Scientist: A phenylalanine sits on one of this target's strands, beside a run of acidic side chains, and a nanobody is modelled against that surface. The target is a DUF6984 domain-containing protein from Tenacibaculum, or possibly one domain of it.

Target sequence: MIREIREEEKKLIAHIVKDEIEIPKFIRELKDGGMGSISFDLNKKSIRYESLFNAEFIDSDGLLVDIELTIDEQGNLFEFDFFKVDFNKLINYPKYENLTITKCNI

Starting nanobody: QVQLVESGGGLVQPRGSLRLSCAASGFAVRFRPVSWYRQAPGKEREMVSTIVGIAAVTNYSDSVKGRFTISRDNAKNTVYLHMNSLKPEDTAVYYCNAGPTESYPWGQGTQVTVSS

Structure prediction before any mutation:
């Protein structure tokens, strides 16, 4: 499921990485039950290197969602992962001001 | 590389207890959701319990609520599943995983067998 990155995804990632890392136009949706995880490794050839950014927010149903932005060994974006505590679908995509940042190494 | 190693399984009598361990390397468990799953023969892998976030918010499947407790030791980078009041239907291979994504592969699991 390769598609263009959505505006709300691009805006959130842009607030996180600012001008430091290029945000690709295309992404692959991950099969996570609609929690919102995306991969930037379209060809499945990159290797995860490290986490740049971890945060949490509360979805509109009151449930905790954990997020993580990672890079590959070449310094390019690798994956933007969403994990909702009950594994249900993400109801509202977060804005940067909704995040409680737990790690930022950018 | 990210690695999760399950241990602590074994043979136990009904109403017995076991503690499973999930030792993580390559990431810090305090920043990442960690979940226990189990898979019985001929069945699909199912979620058992999860622990998420800095505040260690927990979730349990209905089948284990009140019997199982998930906990986390950030200093040891380890997540535990304390299983009480075990039943024969809890027999399965138990796995831990840090999310359903390509960044966090499945480990080999640990066998729990509850004798009848």
């Amino acid at each position: 499921m390769i598609r263009e990155i959505r505006e709300e995804e691009k805006k959130l990632i842009a607030h996180i990485v600012k001008d430091e890392i290029e945000i690709p136009k295309f992404i692959r949706e991950l099969k996570d039950g609609g929690m919102g995880s995306i991969s930037f490794d379209l060809n499945k050839k990159s290797i995860r290197y490290e986490s740049l950014f971890n945060a949490e927010f509360i979805d509109s149903d009151g449930l905790l969602v954990d997020i993580e932005l990672t890079i590959d060994e070449q310094g390019n974006l690798f994956e933007f992962d969403f994990f909702k505590v009950d594994f249900n679908k993400l109801i509202n995509y977060p804005k940067y001001e909704n995040l409680t940042i737990t790690k930022c190494n950018i | 590389q990210v690695q999760l190693v399950e241990s602590g399984g074994g043979l136990v009598q009904p109403r017995g207890s076991l503690r499973l361990s999930c030792a993580a390397s390559g990431f810090a468990v305090r920043f990442r959701p960690v979940s226990w799953y189990r898979q019985a023969p001929g069945k699909e892998r199912e979620m058992v319990s999860t622990i998420v976030g800095i505040a260690a918010v927990t979730n349990y499947s209905d089948s284990v609520k009140g019997r199982f407790t998930i906990s986390r030791d950030n200093a040891k980078n380890t997540v535990y599943l304390h299983m009480n009041s075990l039943k024969p239907e809890d027999t399965a291979v138990y796995y831990c995983n840090a999310g359903p994504t390509e960044s966090y592969p499945w480990g080999q699991g640990t066998q729990v067998t509850v004798s009848s």

Colleague: That is target F83, numbering sequentially along each chain rather than by an antibody scheme. It forms a hydrophobic patch with L64, V85 and F87, next to the acidic D66, E68, E79 and D81. Every structure and outcome here is a computed prediction about the interface, and none is measured.

Scientist: Start with T50F in CDR2. The binder's threonine rests against target V85 and F87.

Colleague: Predicted affinity increases, and this becomes the working design. The phenylalanine keeps those neighbors and reaches target F83, although binder Y37 and V52 give up some packing. A broad ring probably covers this hydrophobic patch better than a small, partly polar side chain.

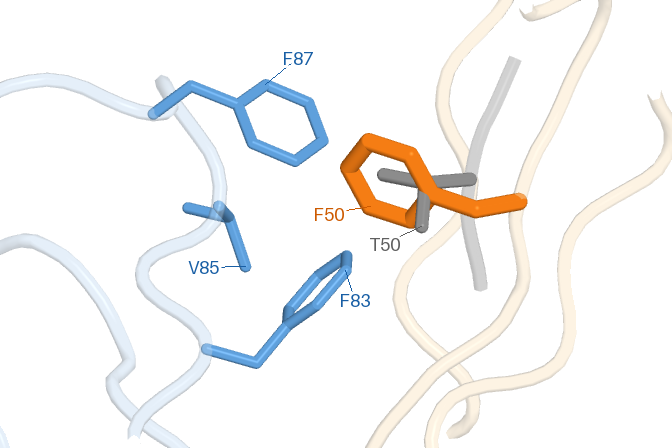
T50F is shown with target F83, V85 and F87, with the old side chain gray, the new one orange and target residues blue. These views use one predicted model apiece and draw its polar contacts as dashes; the discussion ignores those that don't recur across predictions.

Scientist: What about P33K in CDR1? The proline lies against target D66 and F83.

Colleague: That brings a large predicted loss, with no reliable binding pose. Lysine might seem a good partner for the aspartate, but proline's compact ring probably matters for fitting against F83 and shaping the loop.

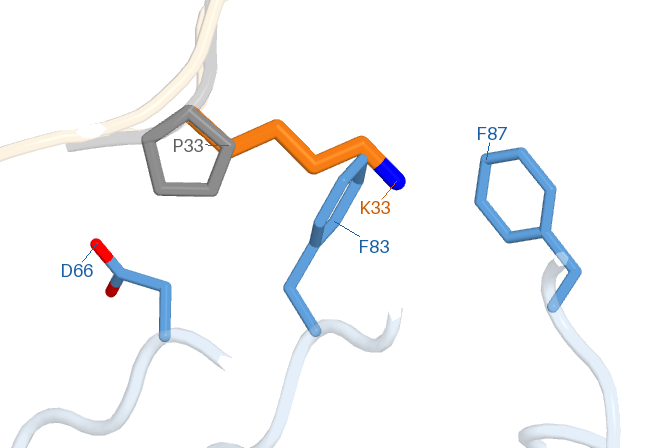
P33K is laid onto the earlier design's pose, with target D66, F83 and F87.

Scientist: And F50L, where the binder's ring spans target F83, V85 and F87?

Colleague: Predicted affinity decreases, so F50 stays. Leucine touches the same residues, and binder R32 even adds a salt bridge to target D66. With threonine also behind, the likely preference is for a broad aromatic surface between the target's phenylalanines.

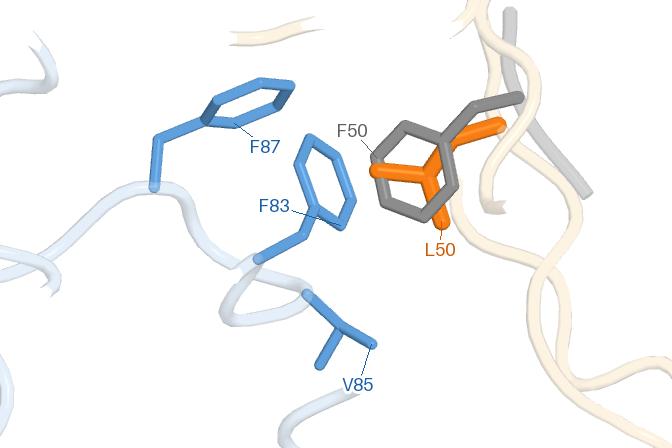
F50L is shown with target F83, V85 and F87.

Scientist: In CDR3, binder Y104 hydrogen-bonds to target R48 and E68 and leans on R48. What does Y104N do?

Colleague: Predicted affinity falls sharply, and the variant finds no dependable pose. Asparagine can form hydrogen bonds, but it is shorter and lacks a ring to lay against the arginine, which may be the problem.

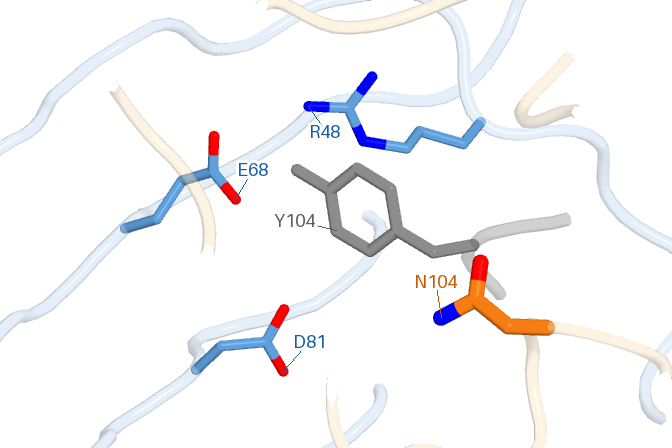
Y104N is shown with target R48, E68 and D81.

Scientist: How does V52L fare? In the working design, this CDR2 valine touches target D66 and F83.

Colleague: The predicted loss is large. Leucine keeps D66 but trades F83 for target L64. Its extra length apparently doesn't fit where valine sits against the aromatic ring.

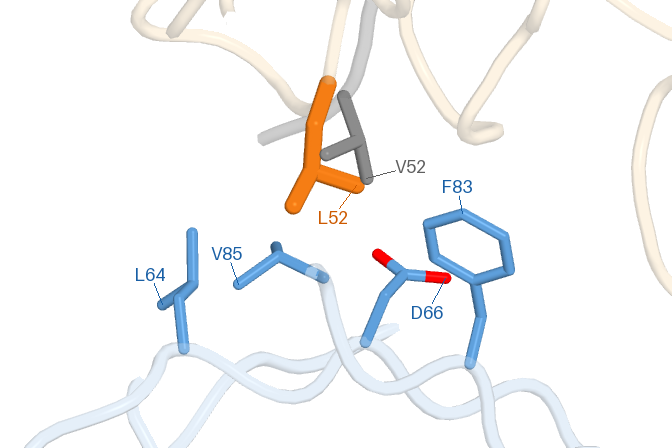
V52L is shown with target L64, D66, F83 and V85.

Scientist: Take Y104H, again replacing the tyrosine that links target R48 and E68.

Colleague: Predicted affinity is essentially unchanged, and the working design keeps tyrosine. Histidine still packs against R48 and hydrogen-bonds to it. The bond to E68 goes, as does binder E102's salt bridge to target R28, while binder T101 gains packing against target E79. Set beside asparagine, this suggests that a polar ring against R48 matters more than the bond to E68.

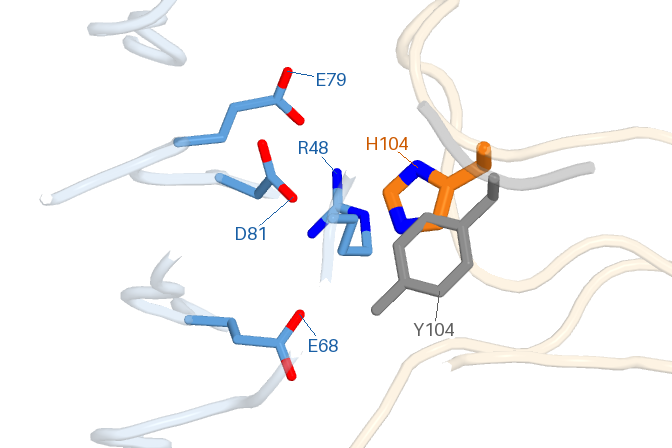
Y104H is shown with target R48, E68, E79 and D81.

Scientist: Binder R32, in CDR1, lies against target E68 and forms a salt bridge with it. What happens with R32H?

Colleague: There is a predicted loss. Histidine makes a hydrogen bond to E68 in place of the salt bridge, and binder Y104 gains one to target D81. Being shorter and mostly uncharged, histidine probably complements this acidic stretch less well, so arginine stays.

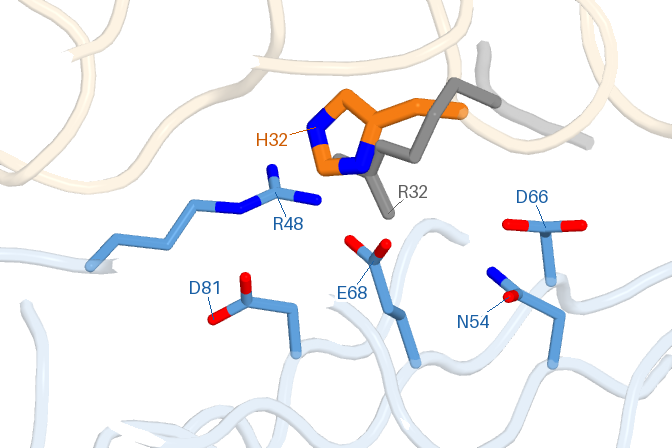
R32H is shown with target R48, N54, D66, E68 and D81.

Scientist: What about S103N in CDR3? The serine hydrogen-bonds to target E79.

Colleague: Predicted affinity decreases. The bond survives, and binder R32 and P100 gain contacts, but binder V52, V57 and Y104 lose their packing against target F83, L64 and R48, respectively. Making room for the larger amide may shift the whole nanobody.

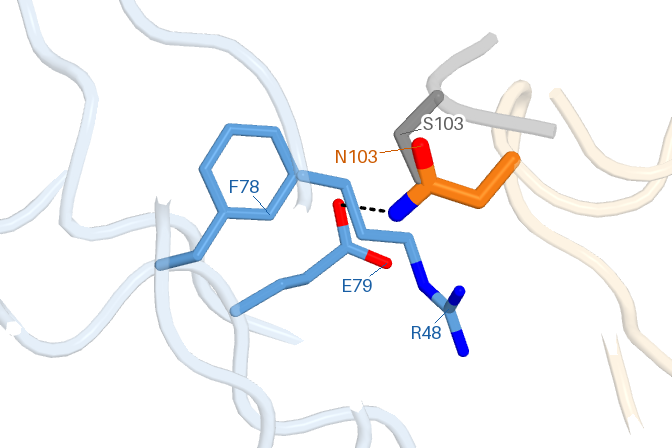
S103N is shown with target R48, F78 and E79.

Scientist: Consider I54N in CDR2. The binder's isoleucine touches target E56 and T102, and its backbone hydrogen-bonds to E56.

Colleague: This variant shows a predicted loss. The backbone bond remains and binder R32 adds a salt bridge to target D81, but the packing at position 54 disappears. Glutamate and threonine have nonpolar carbons too, and isoleucine probably covers them better than asparagine.

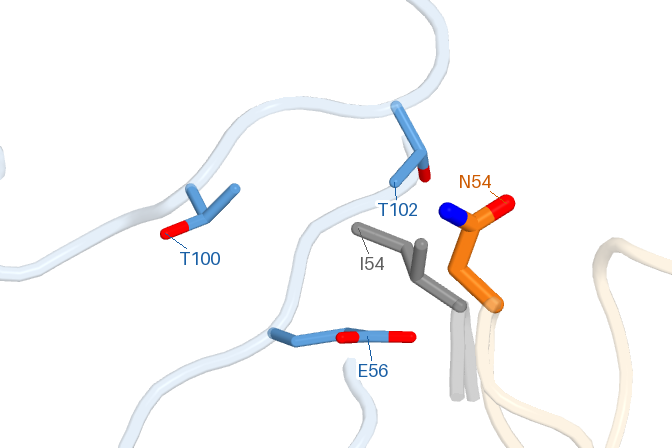
I54N is shown with target E56, T100 and T102.

Scientist: And V52W, at the valine beside target D66 and F83?

Colleague: Predicted affinity drops steeply, and no credible pose emerges. If leucine is already too long for this space, tryptophan's double ring would likely force the surfaces apart.

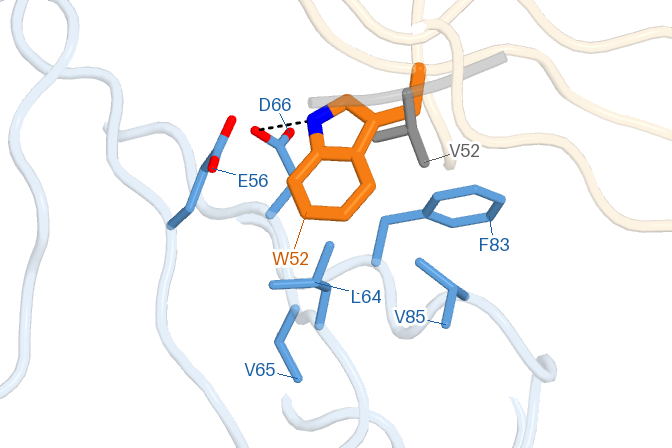
V52W is shown with target E56, L64, V65, D66, F83 and V85.

Scientist: What does Y104R do in place of the tyrosine bonded to target R48 and E68?

Colleague: It gives a large predicted loss. The arginine still touches R48, but loses the hydrogen bonds and puts positive charge next to positive charge. Binder F31 and T101 lose contacts too. Repulsion from R48 plausibly outweighs any attraction to the nearby acids.

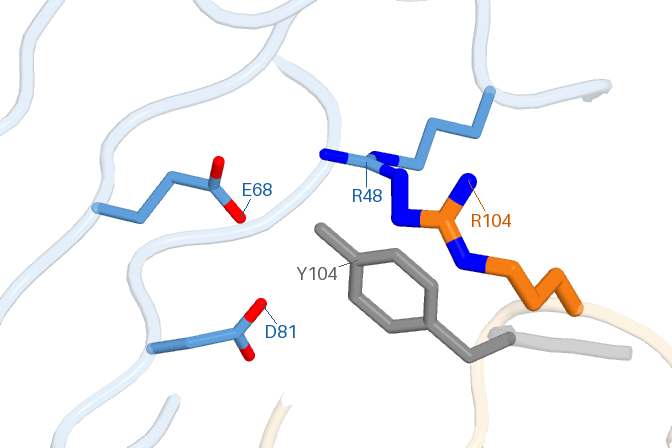
Y104R is shown with target R48, E68 and D81.

Scientist: How about V34M? This CDR1 valine has no consistent contact with the target.

Colleague: Predicted affinity rises, so M34 joins F50 in the working design. Methionine makes no consistent contact either, and binder T101 comes away from target L30, so the contacts don't explain the gain. This position usually faces the nanobody's core, and an effect on how CDR1 sits is possible.

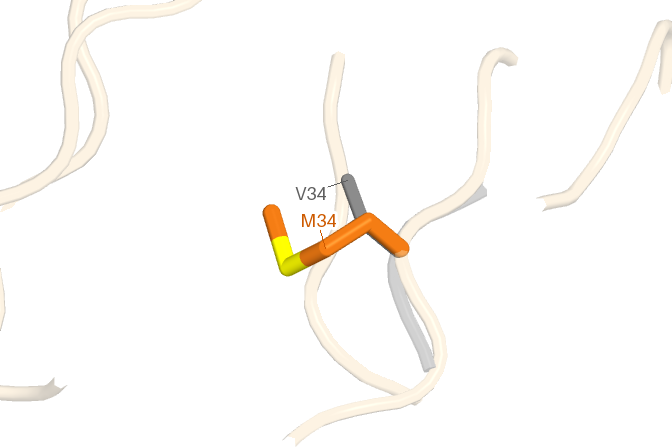
V34M is shown with no target residue close enough to draw.

Scientist: Binder S103 now rests against target R48 as well as bonding to E79. What about S103I?

Colleague: The predicted loss is severe, with no trustworthy pose. Isoleucine removes the hydroxyl and adds branched, nonpolar bulk between charged residues. Either could hurt, though asparagine's result suggests that size is part of it.

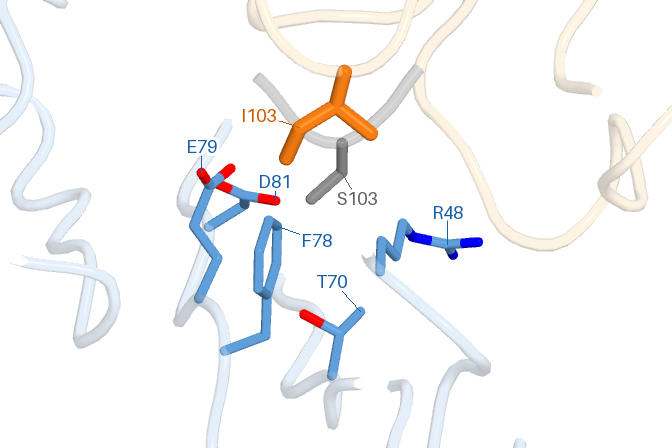
S103I is shown with target R48, T70, F78, E79 and D81.

Scientist: V52I adds just one carbon to the valine against target D66 and F83. What follows?

Colleague: Predicted affinity decreases sharply. Isoleucine keeps both neighbors and adds target V85, but binder F31 loses its backbone hydrogen bond to target N54. Every larger residue tried here fares poorly, which suggests a space so snug that extra bulk displaces the neighboring loop.

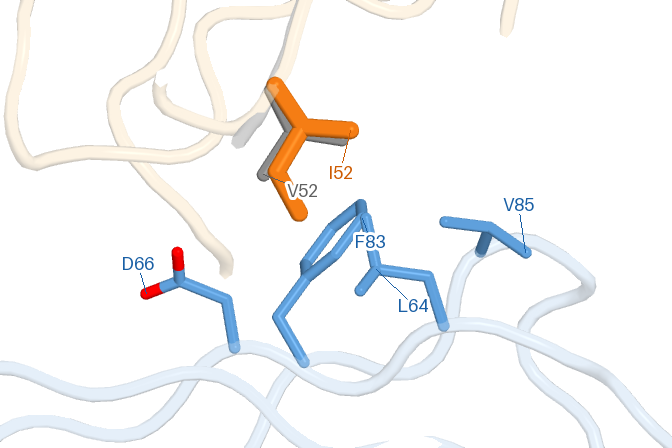
V52I is shown with target L64, D66, F83 and V85.

Scientist: And S103L, replacing that serine between target R48 and E79?

Colleague: A large predicted loss results, again without a reliable pose. Moving the branch farther from the backbone doesn't help. Together, the swaps here point to a need for something both small and polar.

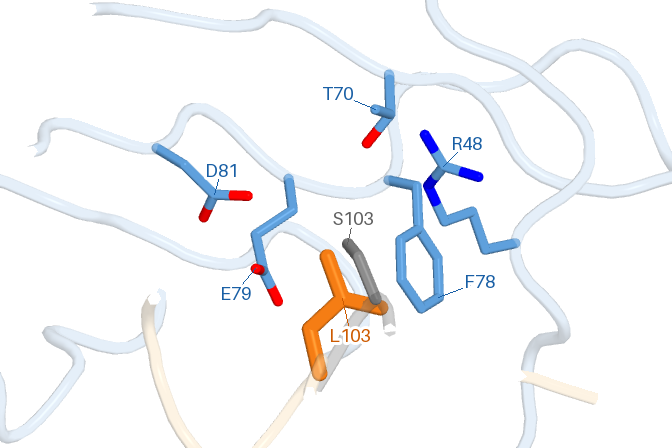
S103L is shown with target R48, T70, F78, E79 and D81.

Scientist: What about F31D in CDR1? The phenylalanine touches target N54, T102 and K103, with a backbone hydrogen bond to N54.

Colleague: That is a predicted gain, and D31 enters the working design. Aspartate keeps the bond and packing with N54 but leaves T102 and K103. Elsewhere, binder P33 gains contact with target D66, P100 with D81, and S103's backbone bonds to R48, while binder V2, T101 and E102 lose contacts. A small polar residue may suit this polar edge and let the loops settle differently. No salt bridge to K103 appears, so the cause is uncertain.

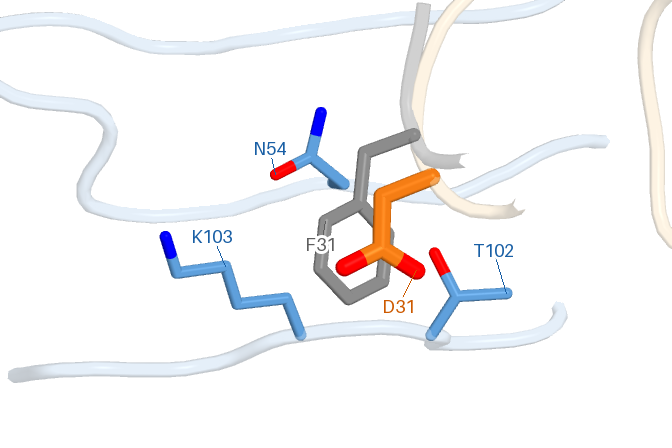
F31D is shown with target N54, T102 and K103.

Scientist: And P33T, at the proline against target D66 and F83?

Colleague: Predicted affinity falls a long way, and no convincing pose remains. Threonine is close to proline in size, so lysine's length is unlikely to be the whole story. Proline's nonpolar ring or its constraint on the backbone seems to be what counts.

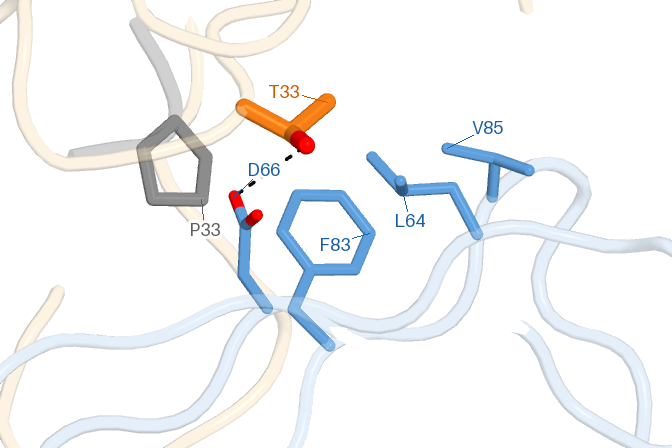
P33T is shown with target L64, D66, F83 and V85.

Scientist: Which design comes out best overall?

Colleague: The one carrying F31D+V34M+T50F. It shows a large predicted gain over the start, and its interface is modelled with confidence.

Final nanobody: QVQLVESGGGLVQPRGSLRLSCAASGFAVRDRPMSWYRQAPGKEREMVSFIVGIAAVTNYSDSVKGRFTISRDNAKNTVYLHMNSLKPEDTAVYYCNAGPTESYPWGQGTQVTVSS

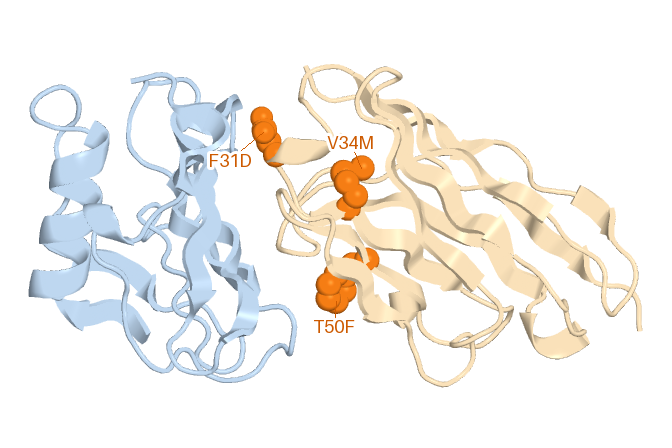
The whole final complex is shown with the target pale blue, the binder pale orange and side chains that differ from the start as orange spheres.

Scientist: So what does this target want from a binder?

Colleague: Over target F83, V85 and F87, the predictions favor an aromatic ring at binder position 50, with P33 and a valine at 52 fitted closely against D66 and F83. Binder M47, V57 and P100 add packing, though their roles are untested. They also favor arginine at 32 to pair with target E68, and nonpolar isoleucine at 54 against E56 and T102.

Beside target R48, they favor a small polar serine at 103, which bonds to R48 in the final model, and a polar ring at 104, either tyrosine or histidine. Aspartate is preferred to phenylalanine at 31, and methionine to valine at 34, for less clear reasons. The predictions argue against replacing P33, adding bulk at 52 or 103, and giving 104 a short amide or a positive charge next to R48.